# Binding a strand edge on a molybdenum cofactor guanylyltransferase

How does a small protein grip a surface made of exposed backbone, prolines and scattered greasy side chains? Backbone wants precisely aligned hydrogen bonds, while nonpolar groups want shelter from water. That is the problem posed by this site on a probable molybdenum cofactor guanylyltransferase from the Bacteroidota/Chlorobiota group.

Target sequence: MSPPNADLTALLLAGGRSRRFGTDKARAVVDGTPMLRRVYETARALTPHVLLSVRAEGDFYFDLVPPEVPRLLDPVPDAGPLAGLVAGLRAARTPWLLALACDLPFLNEATLRGLLAACSPDVDAVVPVTSDGRRQPLCALYRVETVRPVAEARLAAGGHALQALLDRLSVTTLPVPDAPLRNINTPDDLLLGHVGPERHIPGGRPSARD

Starting binder, 64 residues: MSLKEQIIENYEKFMELVEEYVGDEEELENSKLEIEIDPDKGTLFTLKFASGGQFISFFPFKKN

A model of the two together, with the target as the first chain:
């Protein structure tokens, strides 16, 4: 088995819209560090091969992620996270691509190394499952040569859903603790982590529990 | 190092990334490379593929 960093490219998905958050989610500070920077540092600990998916009209984050790290624009604009994943699959020259959403600021190296350990030539993807039973396709490993043509065909057919992509792949799922995969989707998600018991804000945006 | 020399060096660094992440020469066929120079900040390279998508990096200049 090759060393993990020789076999791996990490794709950071920062091209999503921050509609529920109200501001640029990637720049929201968690424990003193912008979320995108936290995810970048976690990915960089695993591999020198990092790619950043961004939007043409958006921020390229040259101050948060080293500016030499390649930025990728989607081959089909506004086609959701599948398009960003396709861009990464086209660029990766390593056998595996680690796709990471930028709203996972608590993600840790141990969780990702657990996913890496489950990679094998018999599967197309390694996808964590949280306690609610949901597969987490934006914190997952994709075998580049086998997933690329499937993902491209789905994108060309107008598909956007990553769960539907997974349904067409040979997938190993791994149970993982919820805490490392906790999404930050609204400003209240930051407050709930630091607020004392029973603070409730009626009429605000609901906390994303997914 | 002069501005010209830094632009050339940055171009060479960008082409190393292209070799690393852009498949074979056919992906470059009918592609467009755009270079933007900000003499105070650095060089932005944008490679636009005919198949769609873009590959972009920025290389700051060393400070004088």
């Amino acid at each position: 088995m090759s060393p993990p960093n020789a076999d791996l490219t990490a794709l950071l998905l920062a091209g999503g819209r921050s509609r529920r958050f109200g501001t640029d989610k990637a720049r929201a500070v968690v424990d003193g560090t912008p979320m995108l920077r936290r995810v970048y540092e976690t990915a960089r600990a695993l591999t020198p091969h990092v790619l950043l998916s961004v939007r043409a009209e958006g921020d390229f984050y040259f101050d948060l992620v080293p500016p030499e790290v390649p930025r990728l624009l989607d081959p089909v604009p506004d086609a959701g996270p599948l398009a960003g994943l396709v861009a990464g699959l086209r660029a990766a020259r390593t056998p595996w691509l680690l796709a990471l959403a930028c709203d996972l600021p608590f993600l840790n190296e141990a969780t990702l190394r657990g996913l890496l350990a489950a990679c094998s030539p018999d599967v197309d993807a390694v996808v964590p499952v949280t306690s609610d039973g949901r597969r987490q396709p934006l914190c997952a490993l994709y075998r580049v040569e086998t997933v690329r043509p499937v993902a491209e065909a789905r994108l060309a057919a107008g598909g956007h859903a990553l769960q539907a992509l997974l349904d067409r792949l040979s997938v190993t799922t791994l149970p993982v603790p919820d805490a490392p995969l906790r999404n930050i989707n609204t400003p209240d998600d930051l407050l709930l982590g630091h607020v004392g018991p029973e603070r409730h804000i009626p009429g605000g945006r609901p906390s994303a529990r997914d | 190092m002069s501005l010209k020399e830094q632009i050339i060096e940055n171009y060479e660094k960008f082409m190393e990334l292209v070799e690393e992440y852009v498949g074979d020469e056919e992906e470059l066929e009918n592609s467009k490379l755009e270079i933007e120079i900000d003499p105070d900040k650095g060089t932005l390279f944008t490679l636009k593929f005919a198949s769609g998508g873009q590959f972009i990096s920025f290389f700051p200049f060393k400070k004088n």

All structures and binding outcomes here come from computation, and none has been measured.

The binder lays its third strand along the target's Pro67 to Leu73, with its first helix alongside. Each variant makes one or two swaps in the binder and is compared with the reference, the best design so far.

## Around the target's Pro70 and strand edge

Q: The binder's Leu17, in helix 1, rests against the target's Pro70. How would L17F change the interaction?

A: It is predicted to weaken it greatly. No reliable binding arrangement emerges. Phenylalanine is also nonpolar, but its rigid ring may not fit the space leucine occupies.

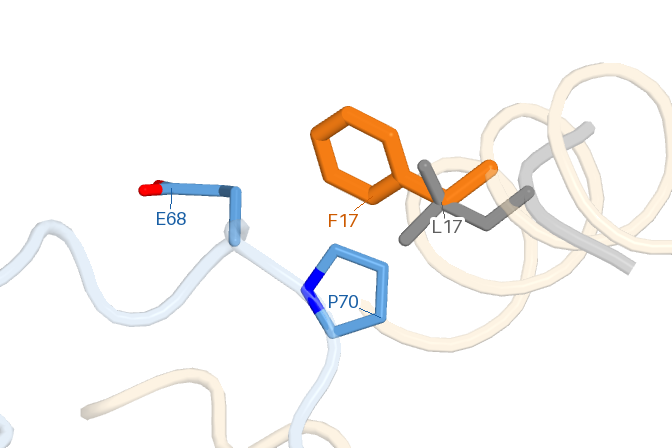
L17F near the target's Glu68 and Pro70, with the old side chain gray, the new one orange and target residues blue. Only one of the repeated predictions is pictured each time, with dashes for its possible hydrogen bonds; the description keeps to bonds found in a majority of the models.

Q: The binder's loop residue Gly52 grazes the target's Pro75 and Arg90. Its Ile56, on strand 3, contacts the target's Phe60, Arg71 and Leu73, and bonds to Arg71 backbone to backbone. Does G52F/I56Y hurt or help?

A: It hurts predicted binding badly, leaving the binder's placement uncertain. Either new ring could crowd the interface, and we cannot separate them.

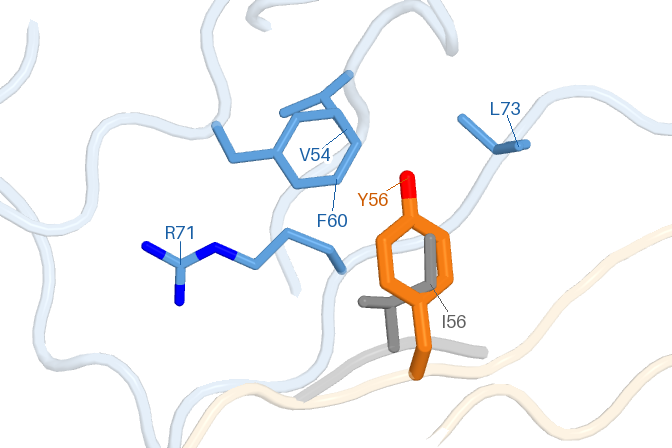
I56Y with the target's Val54, Phe60, Arg71 and Leu73.

Q: The binder's Phe55, on strand 3, covers the target's Pro70 and Leu72. Should F55Q go into affinity maturation?

A: No; it is expected to undermine binding. Gln55 reaches the same two residues, but a polar amide is probably poorer cover for them than an aromatic ring.

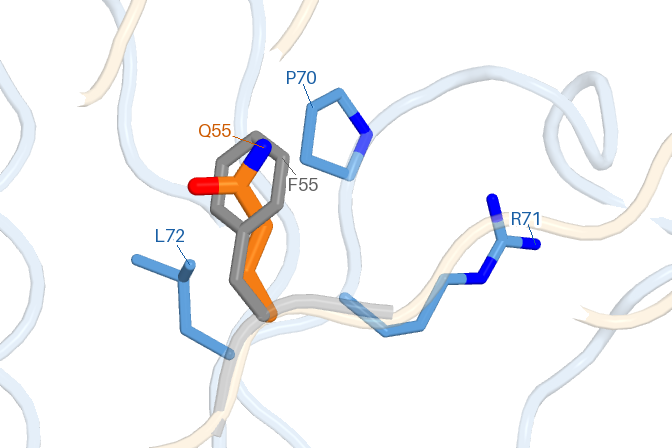
F55Q beside the target's Pro70, Arg71 and Leu72.

## The binder's first helix and the loop before strand 3

Q: The binder's Leu3, early in helix 1, has no lasting contact with the target. What would L3K do to the interaction?

A: It would strengthen it, the model predicts, so this variant becomes the reference. Lys3 makes no lasting contact either, so the interface offers no explanation. Perhaps lysine suits a water-facing position better.

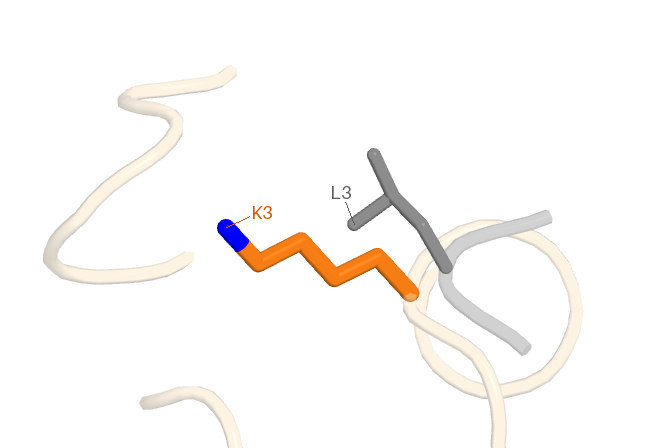
L3K, with no target residue near enough to draw.

Q: The binder's Glu20, in helix 1, hydrogen-bonds to the target's His49, while its Gly52 skims the target's Pro75 and Arg90. Is E20R/G52A a help or a hindrance?

A: A help to predicted binding, and the new reference carries both swaps along with Lys3. Arg20 lies against His49, and the binder's Tyr21 gives up a hydrogen bond to that histidine. Ala52 forms a backbone hydrogen bond with the target's Pro75 and touches Pro77, while the binder's Ser51 also meets Pro75. The better-seated loop may explain the gain, though this variant alone cannot credit either swap.

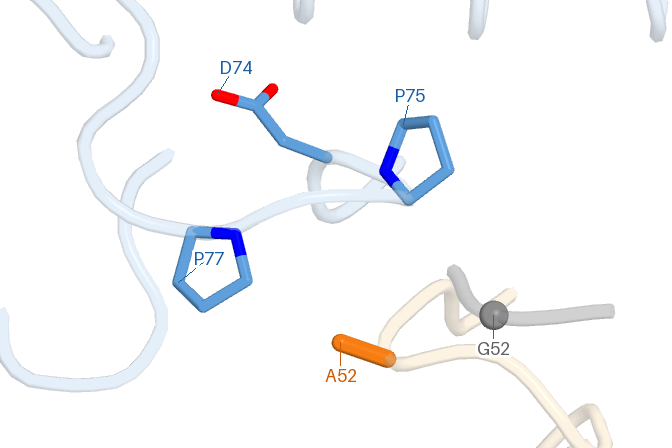
G52A near the target's Asp74, Pro75 and Pro77.

Q: The binder's Arg20 now leans on the target's His49. Does R20E, with Ala52 retained, belong in the next round?

A: No; computed binding falls sharply. The binder's Glu20 and Tyr21 regain their hydrogen bonds to His49, but its loop loses the new contacts with the target's Pro75 and Pro77. Ala52 is therefore not enough by itself. Arg20 may position the binder so that the loop can settle.

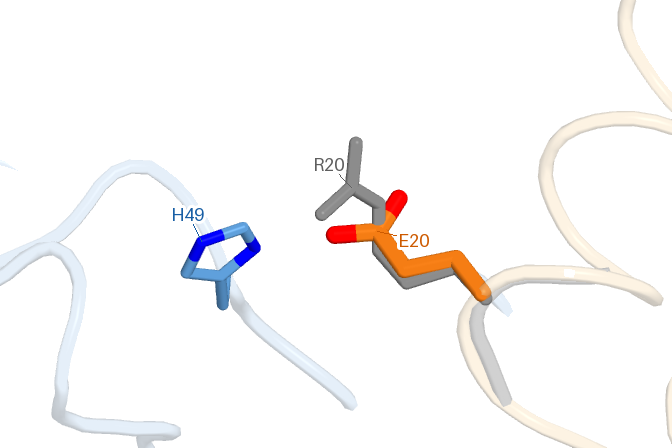
R20E beside the target's His49.

Q: The binder's Gly53, in the same loop, brushes the target's Leu73, Asp74 and Pro75. How would G53P alter the interaction?

A: The prediction is a much weaker one, with no dependable placement. Proline locks the backbone and removes its amide hydrogen, whereas this loop may need a shape that glycine adopts easily.

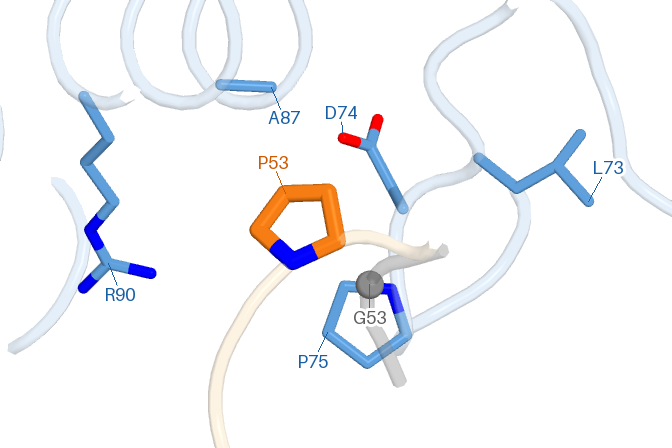
G53P among the target's Leu73, Asp74, Pro75, Ala87 and Arg90.

Q: Take the binder's Gly53 again, lightly touching the target's Leu73 to Pro75. Does G53I help or hurt?

A: It hurts greatly in the model. The binder docks differently, with Ile53 against the target's Phe62 and Pro67. Together with the proline result, this suggests that the original fit depends on glycine's small size or flexibility.

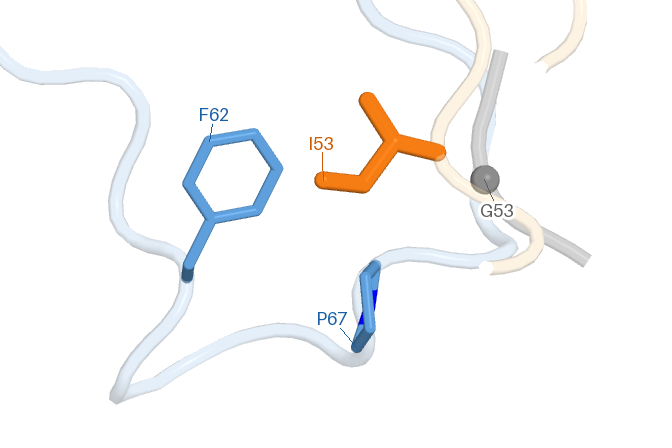
G53I near the target's Phe62 and Pro67, with the old binder laid onto the new pose.

## Strand 3 and the helix face beside it

Q: The binder's Gln54, on strand 3, touches the target's Leu73 and pairs with its backbone. The binder's Ile56 contacts the target's Phe60 and Leu73 and pairs with Arg71. Should Q54R/I56T be carried forward?

A: No; it is predicted to undermine binding severely. Both backbone pairings survive, and Arg54 still touches Leu73, but Thr56 trades Phe60 and Leu73 for contact with Arg71. Lost nonpolar cover is a plausible cause, although Arg54 may share the blame.

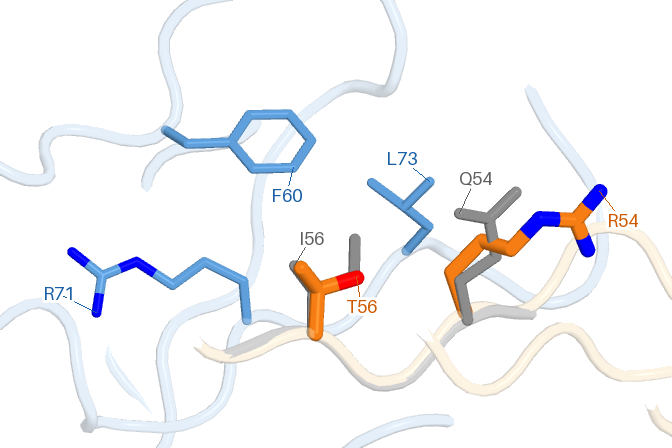
Q54R/I56T with the target's Phe60, Arg71 and Leu73.

Q: Return to the binder's Arg20, against the target's His49. How would R20V affect the interaction?

A: Modelled binding would be far weaker. Val20 only grazes the target's Ala91 and Arg93, and the binder's loop again lets go of Pro75 and Pro77. Since neutral valine and acidic glutamate share this effect, arginine's reach or positive charge probably matters.

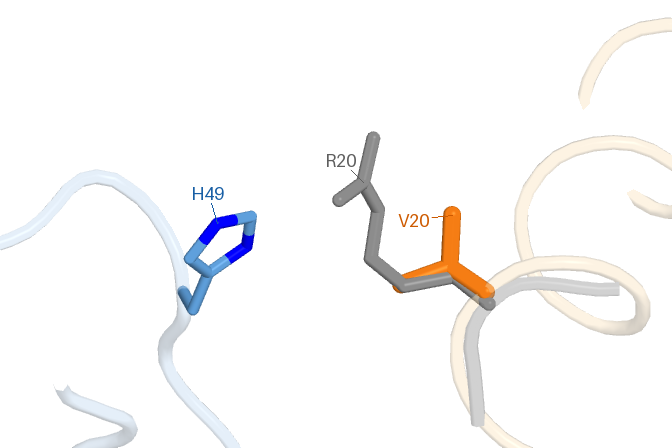
R20V near the target's His49.

Q: The binder's Ser57, on strand 3, touches the target's Glu68 and hydrogen-bonds to its backbone. Is S57A harmful or helpful?

A: Very harmful to predicted binding, and no convincing complex forms. Alanine lacks only the hydroxyl, so that group's hydrogen bond likely helps hold the strand in register.

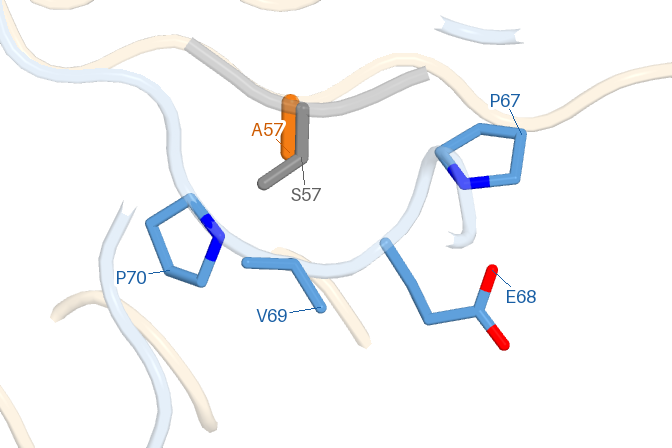
S57A beside the target's Pro67, Glu68, Val69 and Pro70.

Q: The binder's Tyr21, in helix 1, spans the target's Leu51, Pro70 and Ala91. Does Y21I earn a place in affinity maturation?

A: No; the expected loss of binding is large, and the model cannot place the binder with confidence. Isoleucine is nonpolar, but probably too short and narrow to bridge that patch.

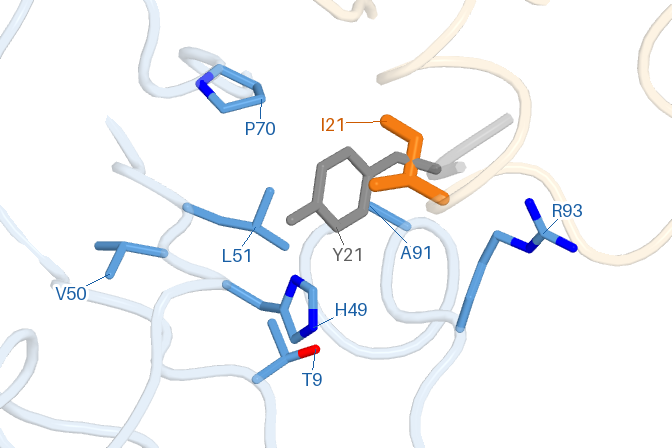
Y21I facing the target's His49, Leu51, Pro70 and Ala91.

Q: The binder's Gln54 pairs with the target's Leu73, and its Phe55 sits over the target's Pro70 and Leu72. What would Q54I/F55S do?

A: It would greatly weaken the predicted interaction. Ile54 keeps its hold on Leu73, but Ser55 hardly reaches the target, and the binder shifts. Its Leu17, Ser51 and Phe59 pick up the target's Glu68, Arg90 and Pro67, respectively, while its Arg20, Tyr21 and Leu44 lose His49, Ala91 and Phe62. Losing the ring is the likelier cause, given F55Q, but neither swap is isolated.

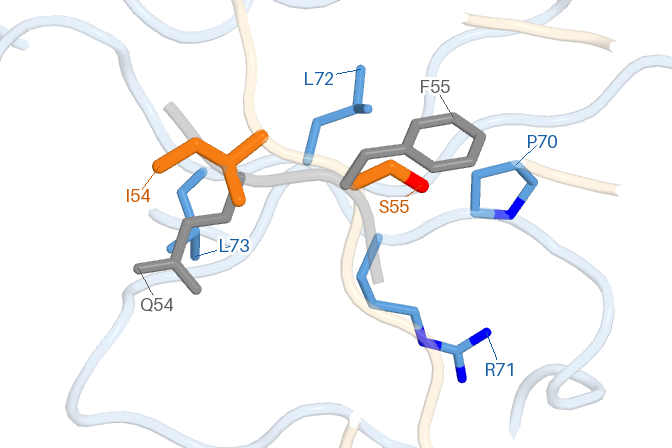
Q54I/F55S along the target's Pro70, Arg71, Leu72 and Leu73.

Q: The binder's Tyr21 covers the target's Leu51, Pro70 and Ala91. Its Phe58, on strand 3, contacts the target's Phe62 and Pro67 and makes backbone bonds with Pro67 and Glu68. Does Y21Q/F58R hurt or help?

A: It hurts computed binding substantially. Arg58 keeps those contacts, but Gln21 retains only Leu51. The binder's Leu17 also leaves the target's Pro70, and its loop releases Pro75. This fits a need for the ring at 21, though a charge beside the target's Phe62 could also be costly.

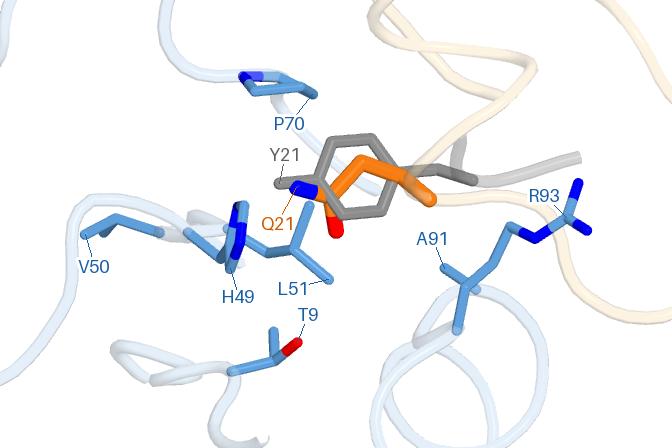
Y21Q near the target's His49, Leu51, Pro70 and Ala91.

Q: The binder's Gln54 pairs with the target's Leu73, and its Ser57 bonds to the backbone of the target's Glu68. Should Q54E/S57P go forward?

A: No; predicted binding drops steeply. Glu54 keeps Leu73 and adds a salt bridge to the target's Arg205, but Pro57 loses the Glu68 bond. The binder's Leu44 parts from the target's Phe62, and its loop from Pro75. Proline lacks the hydroxyl and fits strands poorly, so it probably outweighs any benefit from Glu54, which is not tested alone.

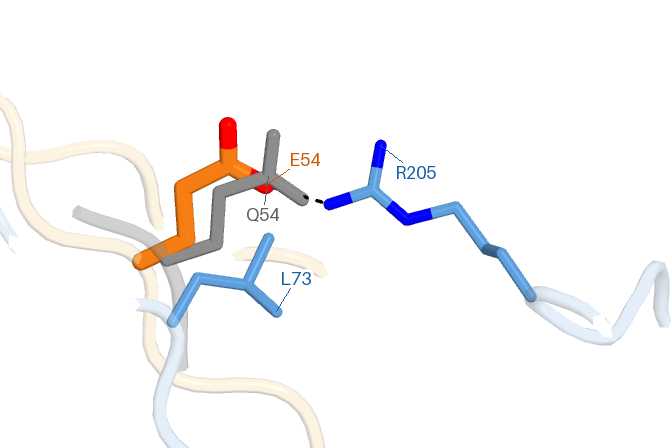
Q54E with the target's Leu73 and Arg205.

## What this target wants from a binder

The best design carries L3K/E20R/G52A. Its modelled interface is confident, and it is predicted to bind far better than the start.

Final binder: MSKKEQIIENYEKFMELVERYVGDEEELENSKLEIEIDPDKGTLFTLKFASAGQFISFFPFKKN

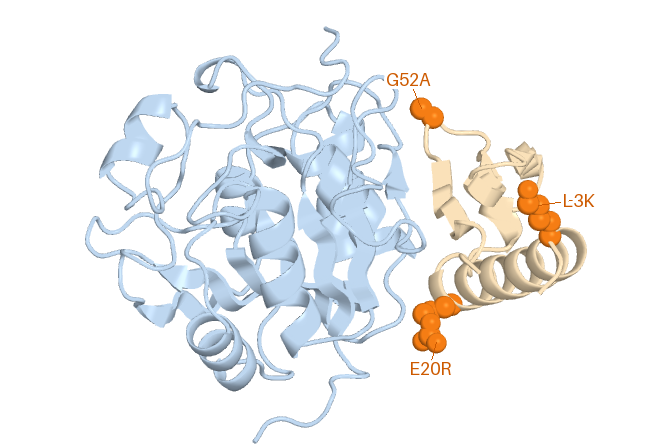
The whole final complex, with the target pale blue, the binder pale orange and the changed side chains as orange spheres.

The predictions favor a strand whose positions 54, 56 and 58 pair with the target's backbone at Leu73, Arg71 and Pro67/Glu68, with the hydroxyl of the binder's Ser57 also bonding to Glu68. They favor aromatic rings at binder positions 21 and 55 and leucine at 17, all gathered around the target's Pro70. The binder's nonpolar Ile56 and Phe58 look worth keeping over the target's Phe60 and Phe62, although both are changed only in double swaps. The side-chain preference at 54 remains unresolved.

At the margins, the predictions favor the binder's Arg20 against the target's His49, together with a compact Ala52 and Gly53 loop beside the target's Pro75, and lysine at binder position 3, away from the interface.

They argue against extra bulk at 17, bulk or rigidity at 53, polar replacements for the rings, and loss of the hydroxyl at 57. An added hydrogen bond or salt bridge appears to be a poor trade when the surrounding fit loosens.